# A helical minibinder against the RelE endonuclease

The target is RelE, the mRNA-degrading endonuclease of a Pseudonocardia RelBE toxin-antitoxin system: MSYTIKVYPEVQAAIANLPPAGRTALAELYTVLELTPWAGPSVNPVANPDGELRNLPFGPDAAGLLTYLVLERDDEVHLVSLLWAG

The starting binder has 79 residues: SLSEEDRAIFRELMREKTDFFSEQGDAFEDPKDVDAAREAFAEILRKKAKKHPNTKIYDKVERNFNRIIDVIEERLRRR

The two are predicted to dock like this:
């Protein structure tokens, strides 16, 4: 069983601007997102630890942060924000 | 890539964001409180940014925070 990844337009643009190491690291995250998206920490871990809005650091020196929604009813993961600090 | 100073700032801000959610995250579960919490974090960032006016890291973190808050607001209003 797997989740379908949906990439919002502003995230697609952010991915296109990633350096090669960042794109490679993000591609490796897709397996987590497709198979075990709940493994990423909640953005609100104290008040909403089981919340659908999750974020995963990625890339060298954790310079990337991917924020995503898990839509369990729809078997979908929506990529809603991508931060690359460099 | 980032300078060492910008990397240190980024790590500090990621921890600050996590601490903010841990301490005030209940406000992000109620749509009537969300705007006040958004402004409180923006003020924290503004005060910290005064020490480093030439870096863009604070703007990037604020945009990410605001996007997270926008998503939260949208989902709360649909409930």
């Amino acid at each position: 069983m797997s989740y379908t990844i949906k990439v919002y337009p502003e995230v697609q643009a952010a991915i296109a601007n990633l350096p090669p190491a960042g794109r490679t690291a993000l591609a490796e995250l897709y397996t987590v997102l497709e198979l075990t998206p709940w493994a990423g920490p909640s953005v609100n871990p104290v008040a909403n630890p089981d919340g659908e809005l999750r974020n995963l650091p990625f890339g060298p020196d954790a310079a990337g942060l991917l924020t995503y929604l898990v839509l369990e009813r729809d078997d979908e993961v929506h990529l809603v924000s991508l931060l690359w600090a460099g | 890539s980032l300078s060492e100073e910008d990397r240190a700032i980024f790590r500090e801000l990621m921890r600050e964001k996590t601490d903010f959610f841990s301490e005030q995250g209940d406000a992000f579960e109620d749509p009537k409180d969300v705007d006040a919490a958004r402004e409180a974090f923006a003020e924290i960032l503004r005060k910290k940014a005064k020490k480093h006016p030439n870096t863009k890291i604070y703007d990037k973190v604020e945009r990410n925070f605001n996007r997270i808050i926008d998503v939260i607001e949208e989902r709360l209003r649909r409930r």

The site is a sheet on the target bordered by loops. The binder's helix 3 crosses the strands at target Leu53, Thr67, Leu69, Val80, Ser81 and Leu83, with salt bridges to target Glu10 and Glu52. Helix 1 reaches the target's loops around Val43 and Asp61 and its C-terminal tail.

No assay stands behind any of this: structures and binding outcomes alike are a model's predictions. Each mutant is built on the working design, the best so far, and compared with it. All replacements are in the binder.

## The target's last strand and tail

Ser22Leu in helix 1 with Lys60His in helix 3 ranks far worse. Ser22 rests against target Val46, and Lys60 hydrogen-bonds to the backbone of target Trp84 and Gly86. Histidine may be too short to reach that backbone, or leucine too bulky, but the model cannot place this mutant reliably enough to tell.

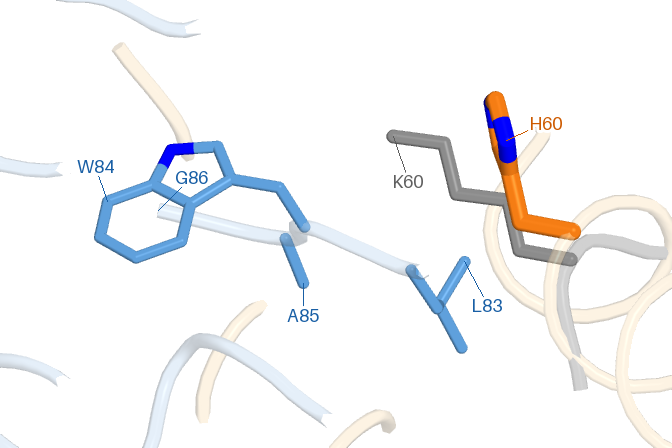
Lys60His near target Leu83, Trp84, Ala85 and Gly86, with the old side chain gray, the new one orange and the target's residues blue. The close-ups each come from a single predicted structure, whose polar contacts are dashed; the description keeps to bonds found in a majority of the models.

Leu2Trp in the N-terminal loop and Phe10Ile in helix 1 are together strongly disfavored by the calculation. Leu2 lies against target Ala85 and Gly86, while Phe10 covers target Ala63, Leu83 and Ala85. The mutant's placement is uncertain; a large indole or a beta-branched side chain could each spoil the fit around the tail.

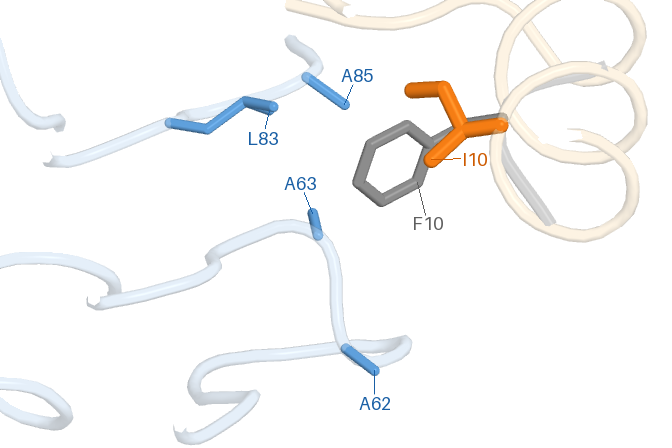
Phe10Ile laid onto the earlier pose, near target Ala63, Leu83 and Ala85.

With Lys60Phe and Asn64Gln, both in helix 3, computed binding goes down sharply. Phenylalanine cannot make the lysine's hydrogen bonds, and glutamine pushes out the amide with which Asn64 bonds to target Ser81, beside Leu83. Either could matter, since no dependable arrangement emerges.

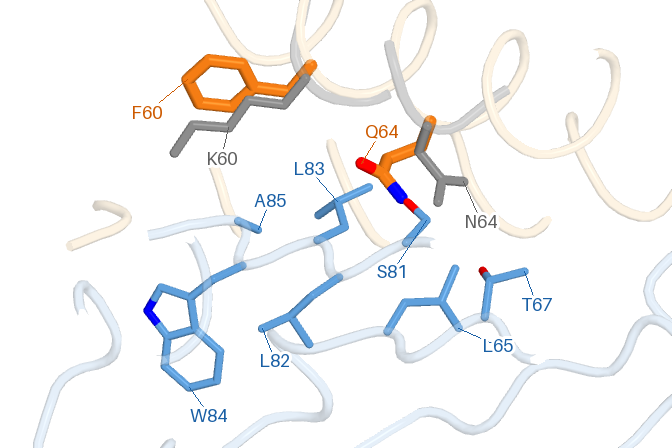
Asn64Gln and Lys60Phe laid onto the earlier pose, near target Ser81, Leu83 and Trp84.

## The flanking loops and the sheet

Arg7Gln with Ser22Ala, both in helix 1, scores above the starting binder. Gln7 exchanges a salt bridge with target Asp61 for a hydrogen bond and close contact, and Ala22 stays against target Val46. Alanine suits both a helix and a nonpolar neighbor, though its share cannot be separated. This becomes the working design.

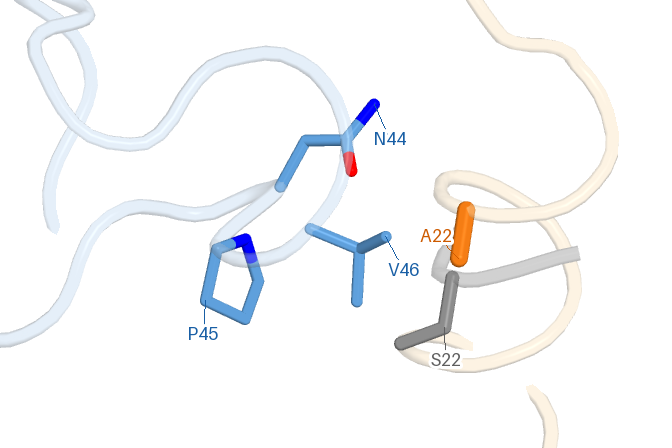
Ser22Ala beside target Asn44, Pro45 and Val46.

Asn64Ser and Arg67Leu in helix 3 are predicted to stabilize the complex, and both are carried forward. Ser64 keeps the hydrogen bond to target Ser81 and the contact with Leu83, but not the asparagine's bond to target Thr67. Leu67 leans against target Glu10, giving up the arginine's salt bridge there and its contacts with target Val80 and Ser81.

The binder also resettles. Its Arg11 now hydrogen-bonds to the backbone of target Asp61 and lies against Ala63, and its Phe10 trades target Ala63 for Trp84. Binder Leu2 and Gln7 lose their hold on target Ala85 and Asp61, respectively. I suspect the shorter side chains permit a better overall seating.

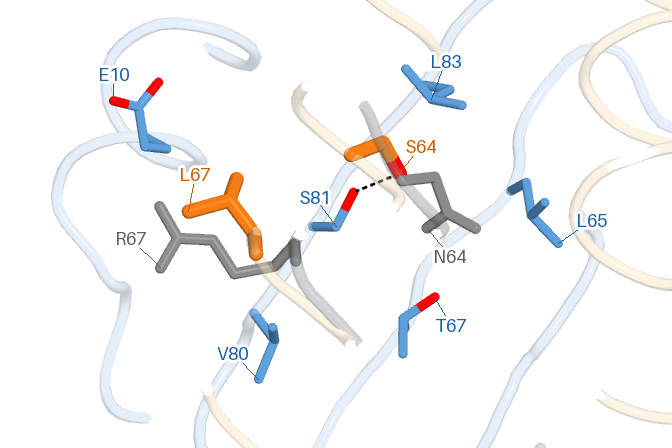
Asn64Ser and Arg67Leu among target Glu10, Thr67, Ser81 and Leu83.

Lys60Glu with Arg75Trp, again in helix 3, ranks about level and is not kept. In this seating, position 60 only grazes target Leu83 with either charge. Trp75 loses the arginine's salt bridge to target Glu52 and its contact with Leu69, so these seem dispensable, at least in this pairing.

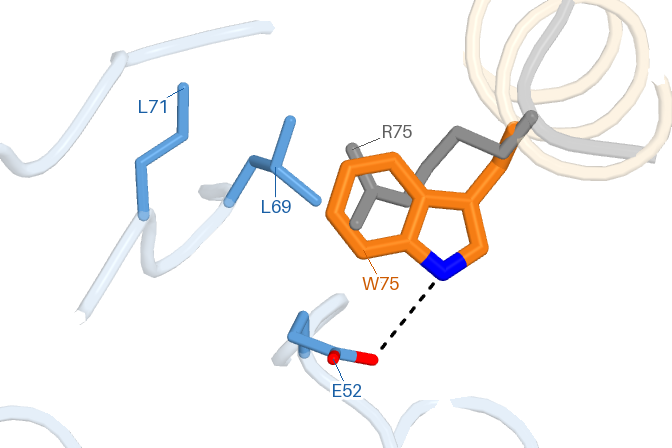
Arg75Trp near target Glu52, Leu69 and Leu71.

Met14Gln and Ala22Pro in helix 1 score below the working design. Met14 lies across target Leu65 and Leu83, whereas glutamine retains only Leu65. Pro22 exchanges the alanine's contact with target Pro45 for a backbone hydrogen bond to Asn44. The binder moves, gaining bonds to target Asn48 but losing Arg11's hold on the Asp61 loop. A polar group against leucines and a proline in a helix are both plausible costs.

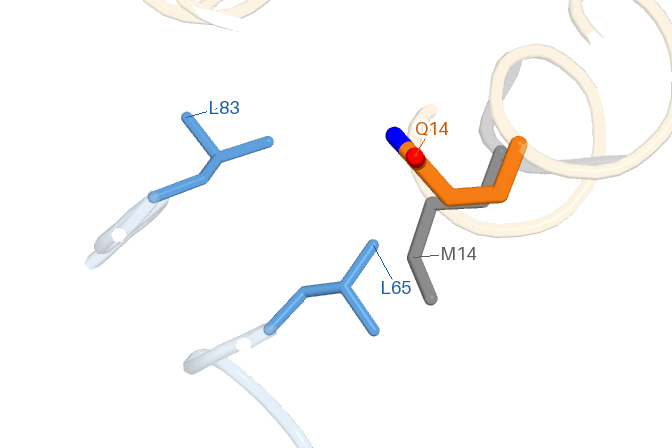
Met14Gln beside target Leu65 and Leu83, with the old binder laid onto the new pose.

## Helix 1 and positions away from the interface

Phe10Leu in helix 1 with His52Gly in a loop is favored by the calculation and becomes the working design. Leu10 keeps only target Ala85 from the ring's Leu83, Trp84 and Ala85 patch, while binder Lys60 now settles against target Leu83. Neither residue at position 52 touches the target consistently. The contacts hardly explain the gain; glycine might relax the binder's loop.

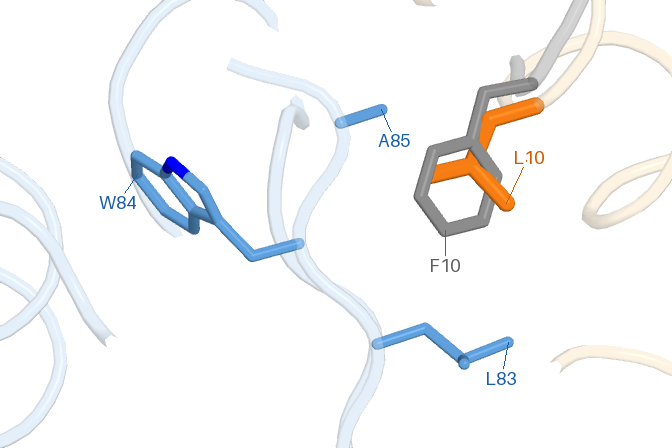
Phe10Leu near target Leu83, Trp84 and Ala85.

Ile9Met in helix 1 and Leu76Ile in helix 3 leave computed binding essentially unchanged. Neither position engages the target before or after, and both stay hydrophobic. A hydrogen bond appears between binder Asp26 and target Asn48 without evident benefit, and the pair is set aside.

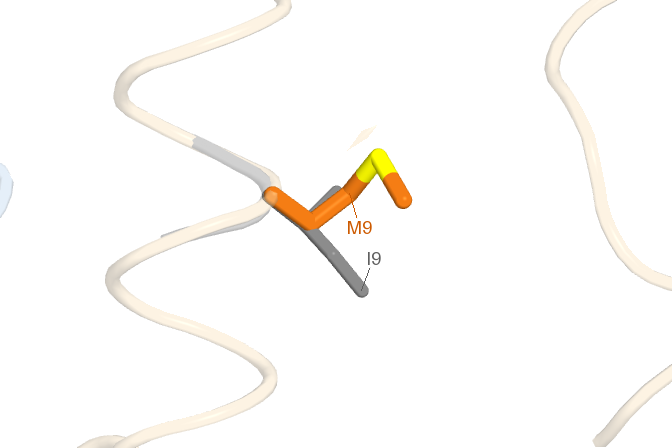
Ile9Met, with no target residue close enough to be drawn.

Lys17Asp with Phe21Tyr, both in helix 1, is predicted to destabilize the complex substantially. Lys17 skims target Asn55, Leu65, Thr67 and Leu83, which aspartate no longer reaches; Tyr21 keeps the ring against target Val43. Binder Thr18 loses its hydrogen bond to target Asn55, and binder Arg11 picks up the tail at Ala85. Added negative charge near an acidic target, or a hydroxyl beside a nonpolar contact, may be responsible.

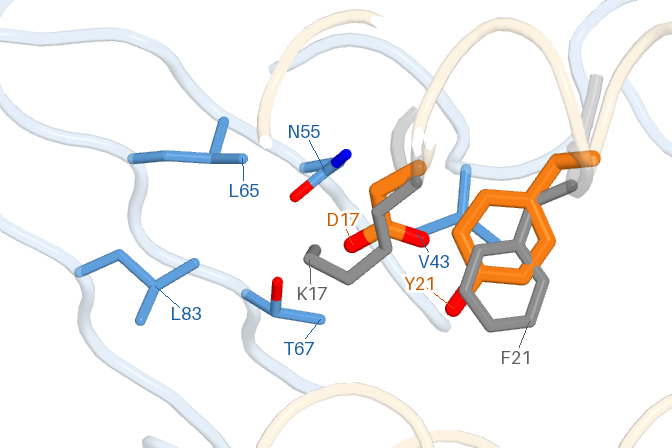
Phe21Tyr and Lys17Asp near target Val43, Asn55, Leu65 and Leu83.

The calculation is largely indifferent to Glu16Leu with Thr18Val in helix 1, and neither is retained. Position 16 stays clear of the target. Valine has threonine's shape but no hydroxyl, so the bond to target Asn55 goes, which also argues against that loss alone explaining the previous mutant. Binder Met14 leaves target Leu65, while binder Glu29 gains a possibly compensating hydrogen bond to target Asn44.

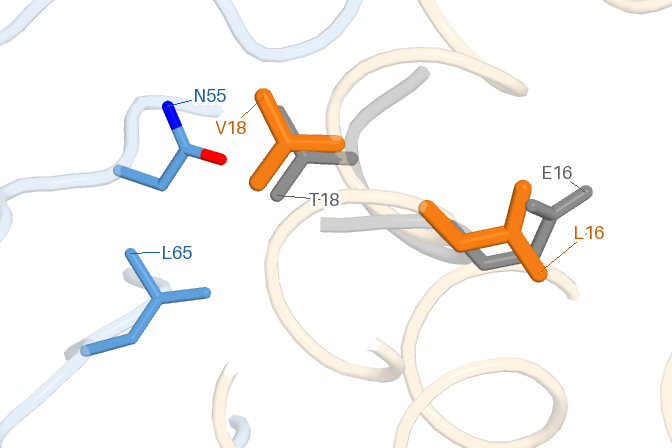
Thr18Val and Glu16Leu, with target Asn55 and Leu65.

Phe21Leu and Gly25Ala, further along helix 1, score about the same as the working design, which stands. Leucine contacts target Val43 as phenylalanine does, and position 25 still just brushes target Asn44 and Ala47. Nonpolar character appears to matter more at position 21 than aromaticity.

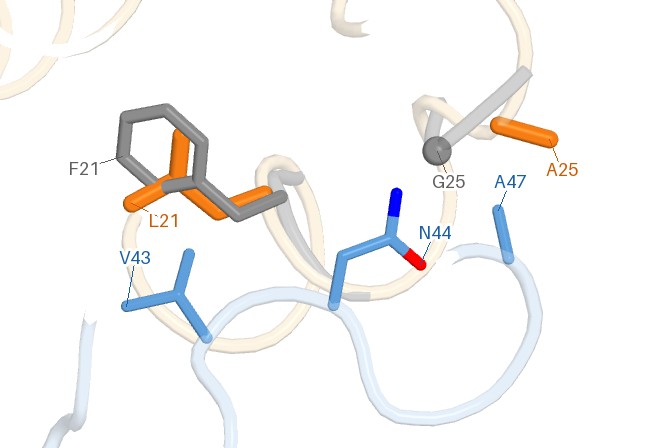
Phe21Leu and Gly25Ala near target Val43, Asn44 and Ala47.

## The middle of the sheet and the Asp61 loop

Computed binding falls steeply with Thr18Glu in helix 1 and Ile68Leu in helix 3. Thr18 bonds to target Asn55, and Ile68 sits on target Thr67 and Ser81. The model finds no convincing placement for the mutant. Since valine is tolerated at 18, glutamate's length or charge is a likelier problem than the missing hydroxyl, and leucine's different branching may fit the sheet poorly.

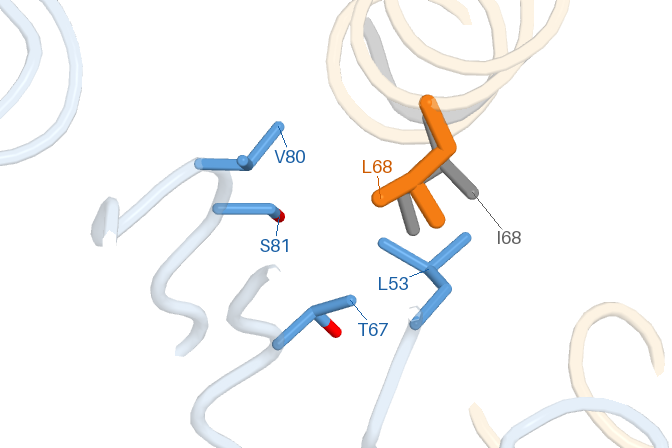
Ile68Leu near target Leu53, Thr67, Val80 and Ser81.

Arg11Glu with Phe21His, both in helix 1, ranks much worse. Glutamate cannot donate the arginine's hydrogen bond to the backbone of target Asp61 and could be repelled by that residue's charge. Histidine offers target Val43 a more polar ring. Both explanations are tentative, because the mutant's position is unresolved.

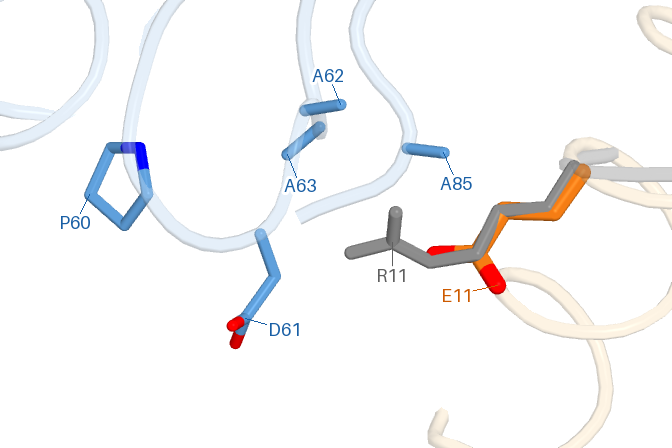
Arg11Glu laid onto the earlier pose, near target Asp61, Ala63 and Ala85.

Arg11Thr in helix 1 and Ser64Ala in helix 3 score far below the working design. Thr11 loses target Asp61 and Ala63 and only grazes Ala85. Ala64 stays against target Leu83 but cannot hydrogen-bond to Ser81. Each helix gives up a polar anchor, so either loss may contribute.

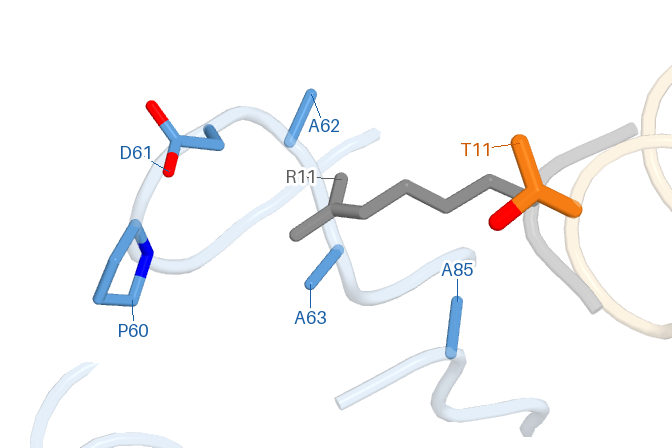
Arg11Thr near target Asp61, Ala63 and Ala85.

The calculation heavily disfavors Arg11Ile in helix 1 with Ile72Ala in helix 3. Ile11 rests against target Ala85 instead of holding the Asp61 loop, and Ala72 scarcely reaches target Leu53, which the isoleucine covers. The new nonpolar contact apparently cannot offset what is lost.

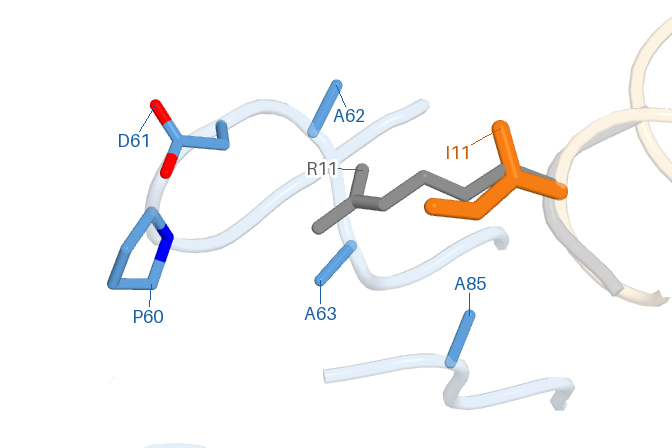
Arg11Ile near target Asp61, Ala63 and Ala85.

Gln7Asn in helix 1 with Leu67Tyr in helix 3 brings a large drop in computed binding. Gln7 only brushes target Ala85 and Gly86, while Leu67 lies against target Glu10. Tyrosine may crowd that edge, and asparagine is a poorer helix former, but the mutant is too uncertainly docked to show either effect.

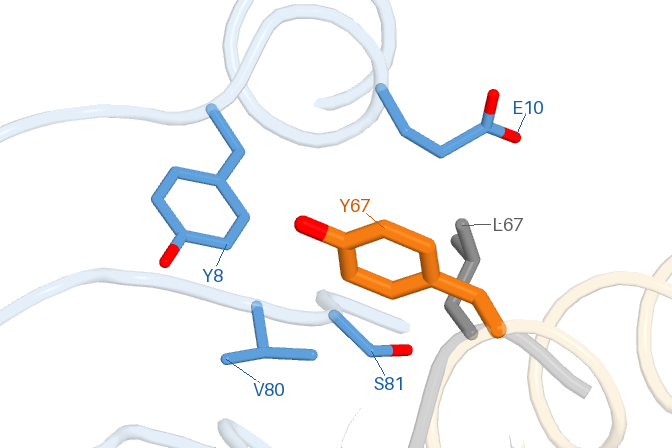
Leu67Tyr laid onto the earlier pose, near target Tyr8, Glu10, Val80 and Ser81.

Arg11Val in helix 1 and Ser64Val in helix 3 are predicted to destabilize the complex severely. No trustworthy arrangement results, and valine's side chain can supply neither the bond to target Asp61 nor the one to Ser81. Every mutant lacking Arg11 fares badly, which suggests it matters, although each carries another replacement.

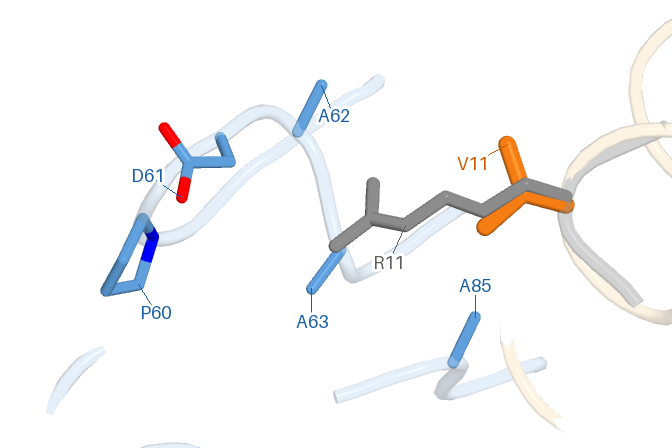
Arg11Val laid onto the earlier pose, near target Asp61, Ala63 and Ala85.

Gln7Thr in helix 1 with Lys60Ser in helix 3 ranks far worse. Thr7 remains marginal beside target Ala85, Ser60 loses most of the lysine's contact with target Leu83, and binder Arg11 gains a hydrogen bond to the backbone of target Ala85. These modest differences do not fully explain the drop; both new residues may also weaken their helices.

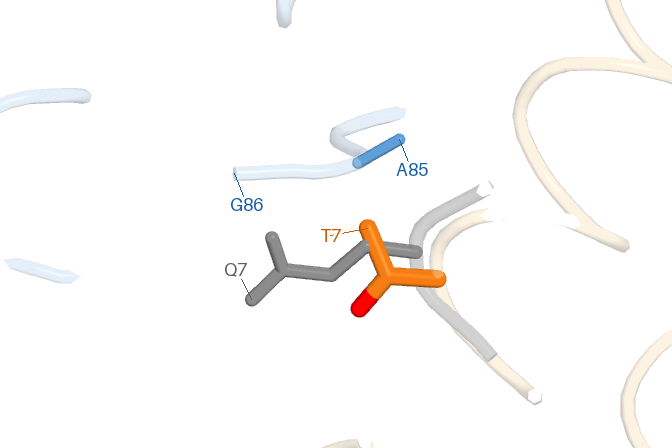
Gln7Thr beside target Ala85 and Gly86.

## What the target wants

The best design carries Arg7Gln, Phe10Leu, Ser22Ala, His52Gly, Asn64Ser and Arg67Leu. It ranks far better than the start, with a confidently predicted interface.

Its sequence is: SLSEEDQAILRELMREKTDFFAEQGDAFEDPKDVDAAREAFAEILRKKAKKGPNTKIYDKVERSFNLIIDVIEERLRRR

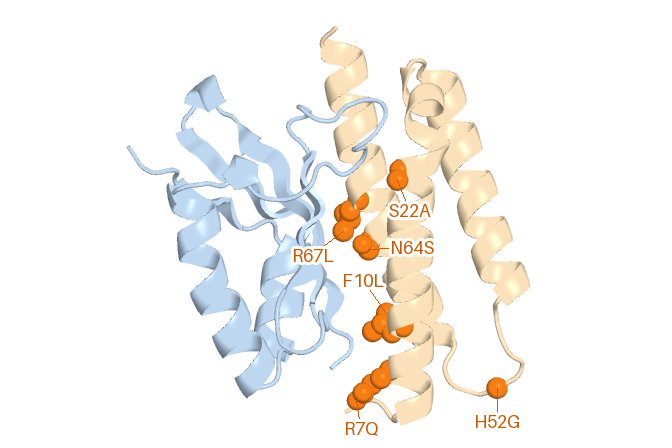
The final complex, with the target pale blue, the binder pale orange and the side chains that differ from the start as orange spheres.

On helix 1, the predictions favor arginine at 11, reaching the backbone of target Asp61, among nonpolar residues: Leu10 against target Ala85, Met14 across target Leu65 and Leu83, phenylalanine or leucine at 21 against target Val43, and a small Ala22 by target Pro45. Thr18 bonds to target Asn55, though valine seems acceptable.

On helix 3, they favor a small hydrogen-bonding serine at 64 for target Ser81, leucine at 67 beside target Glu10, and probably a long side chain at 60 near target Leu83. Binder Ile68, Val71 and Ile72 cover the sheet at target Thr67, Leu69, Val80 and Leu53. Binder Arg63 and Arg75 pair with target Glu10 and Glu52, the latter bridge apparently optional.

The predictions argue against replacing Arg11, removing the hydroxyl at 64, placing acids at 17 or 18 or polar rings at 21, introducing leucine or proline at 22 or tyrosine at 67, and altering Ile68 or Ile72. Each warning comes from paired replacements, so the blame on any single position remains an inference.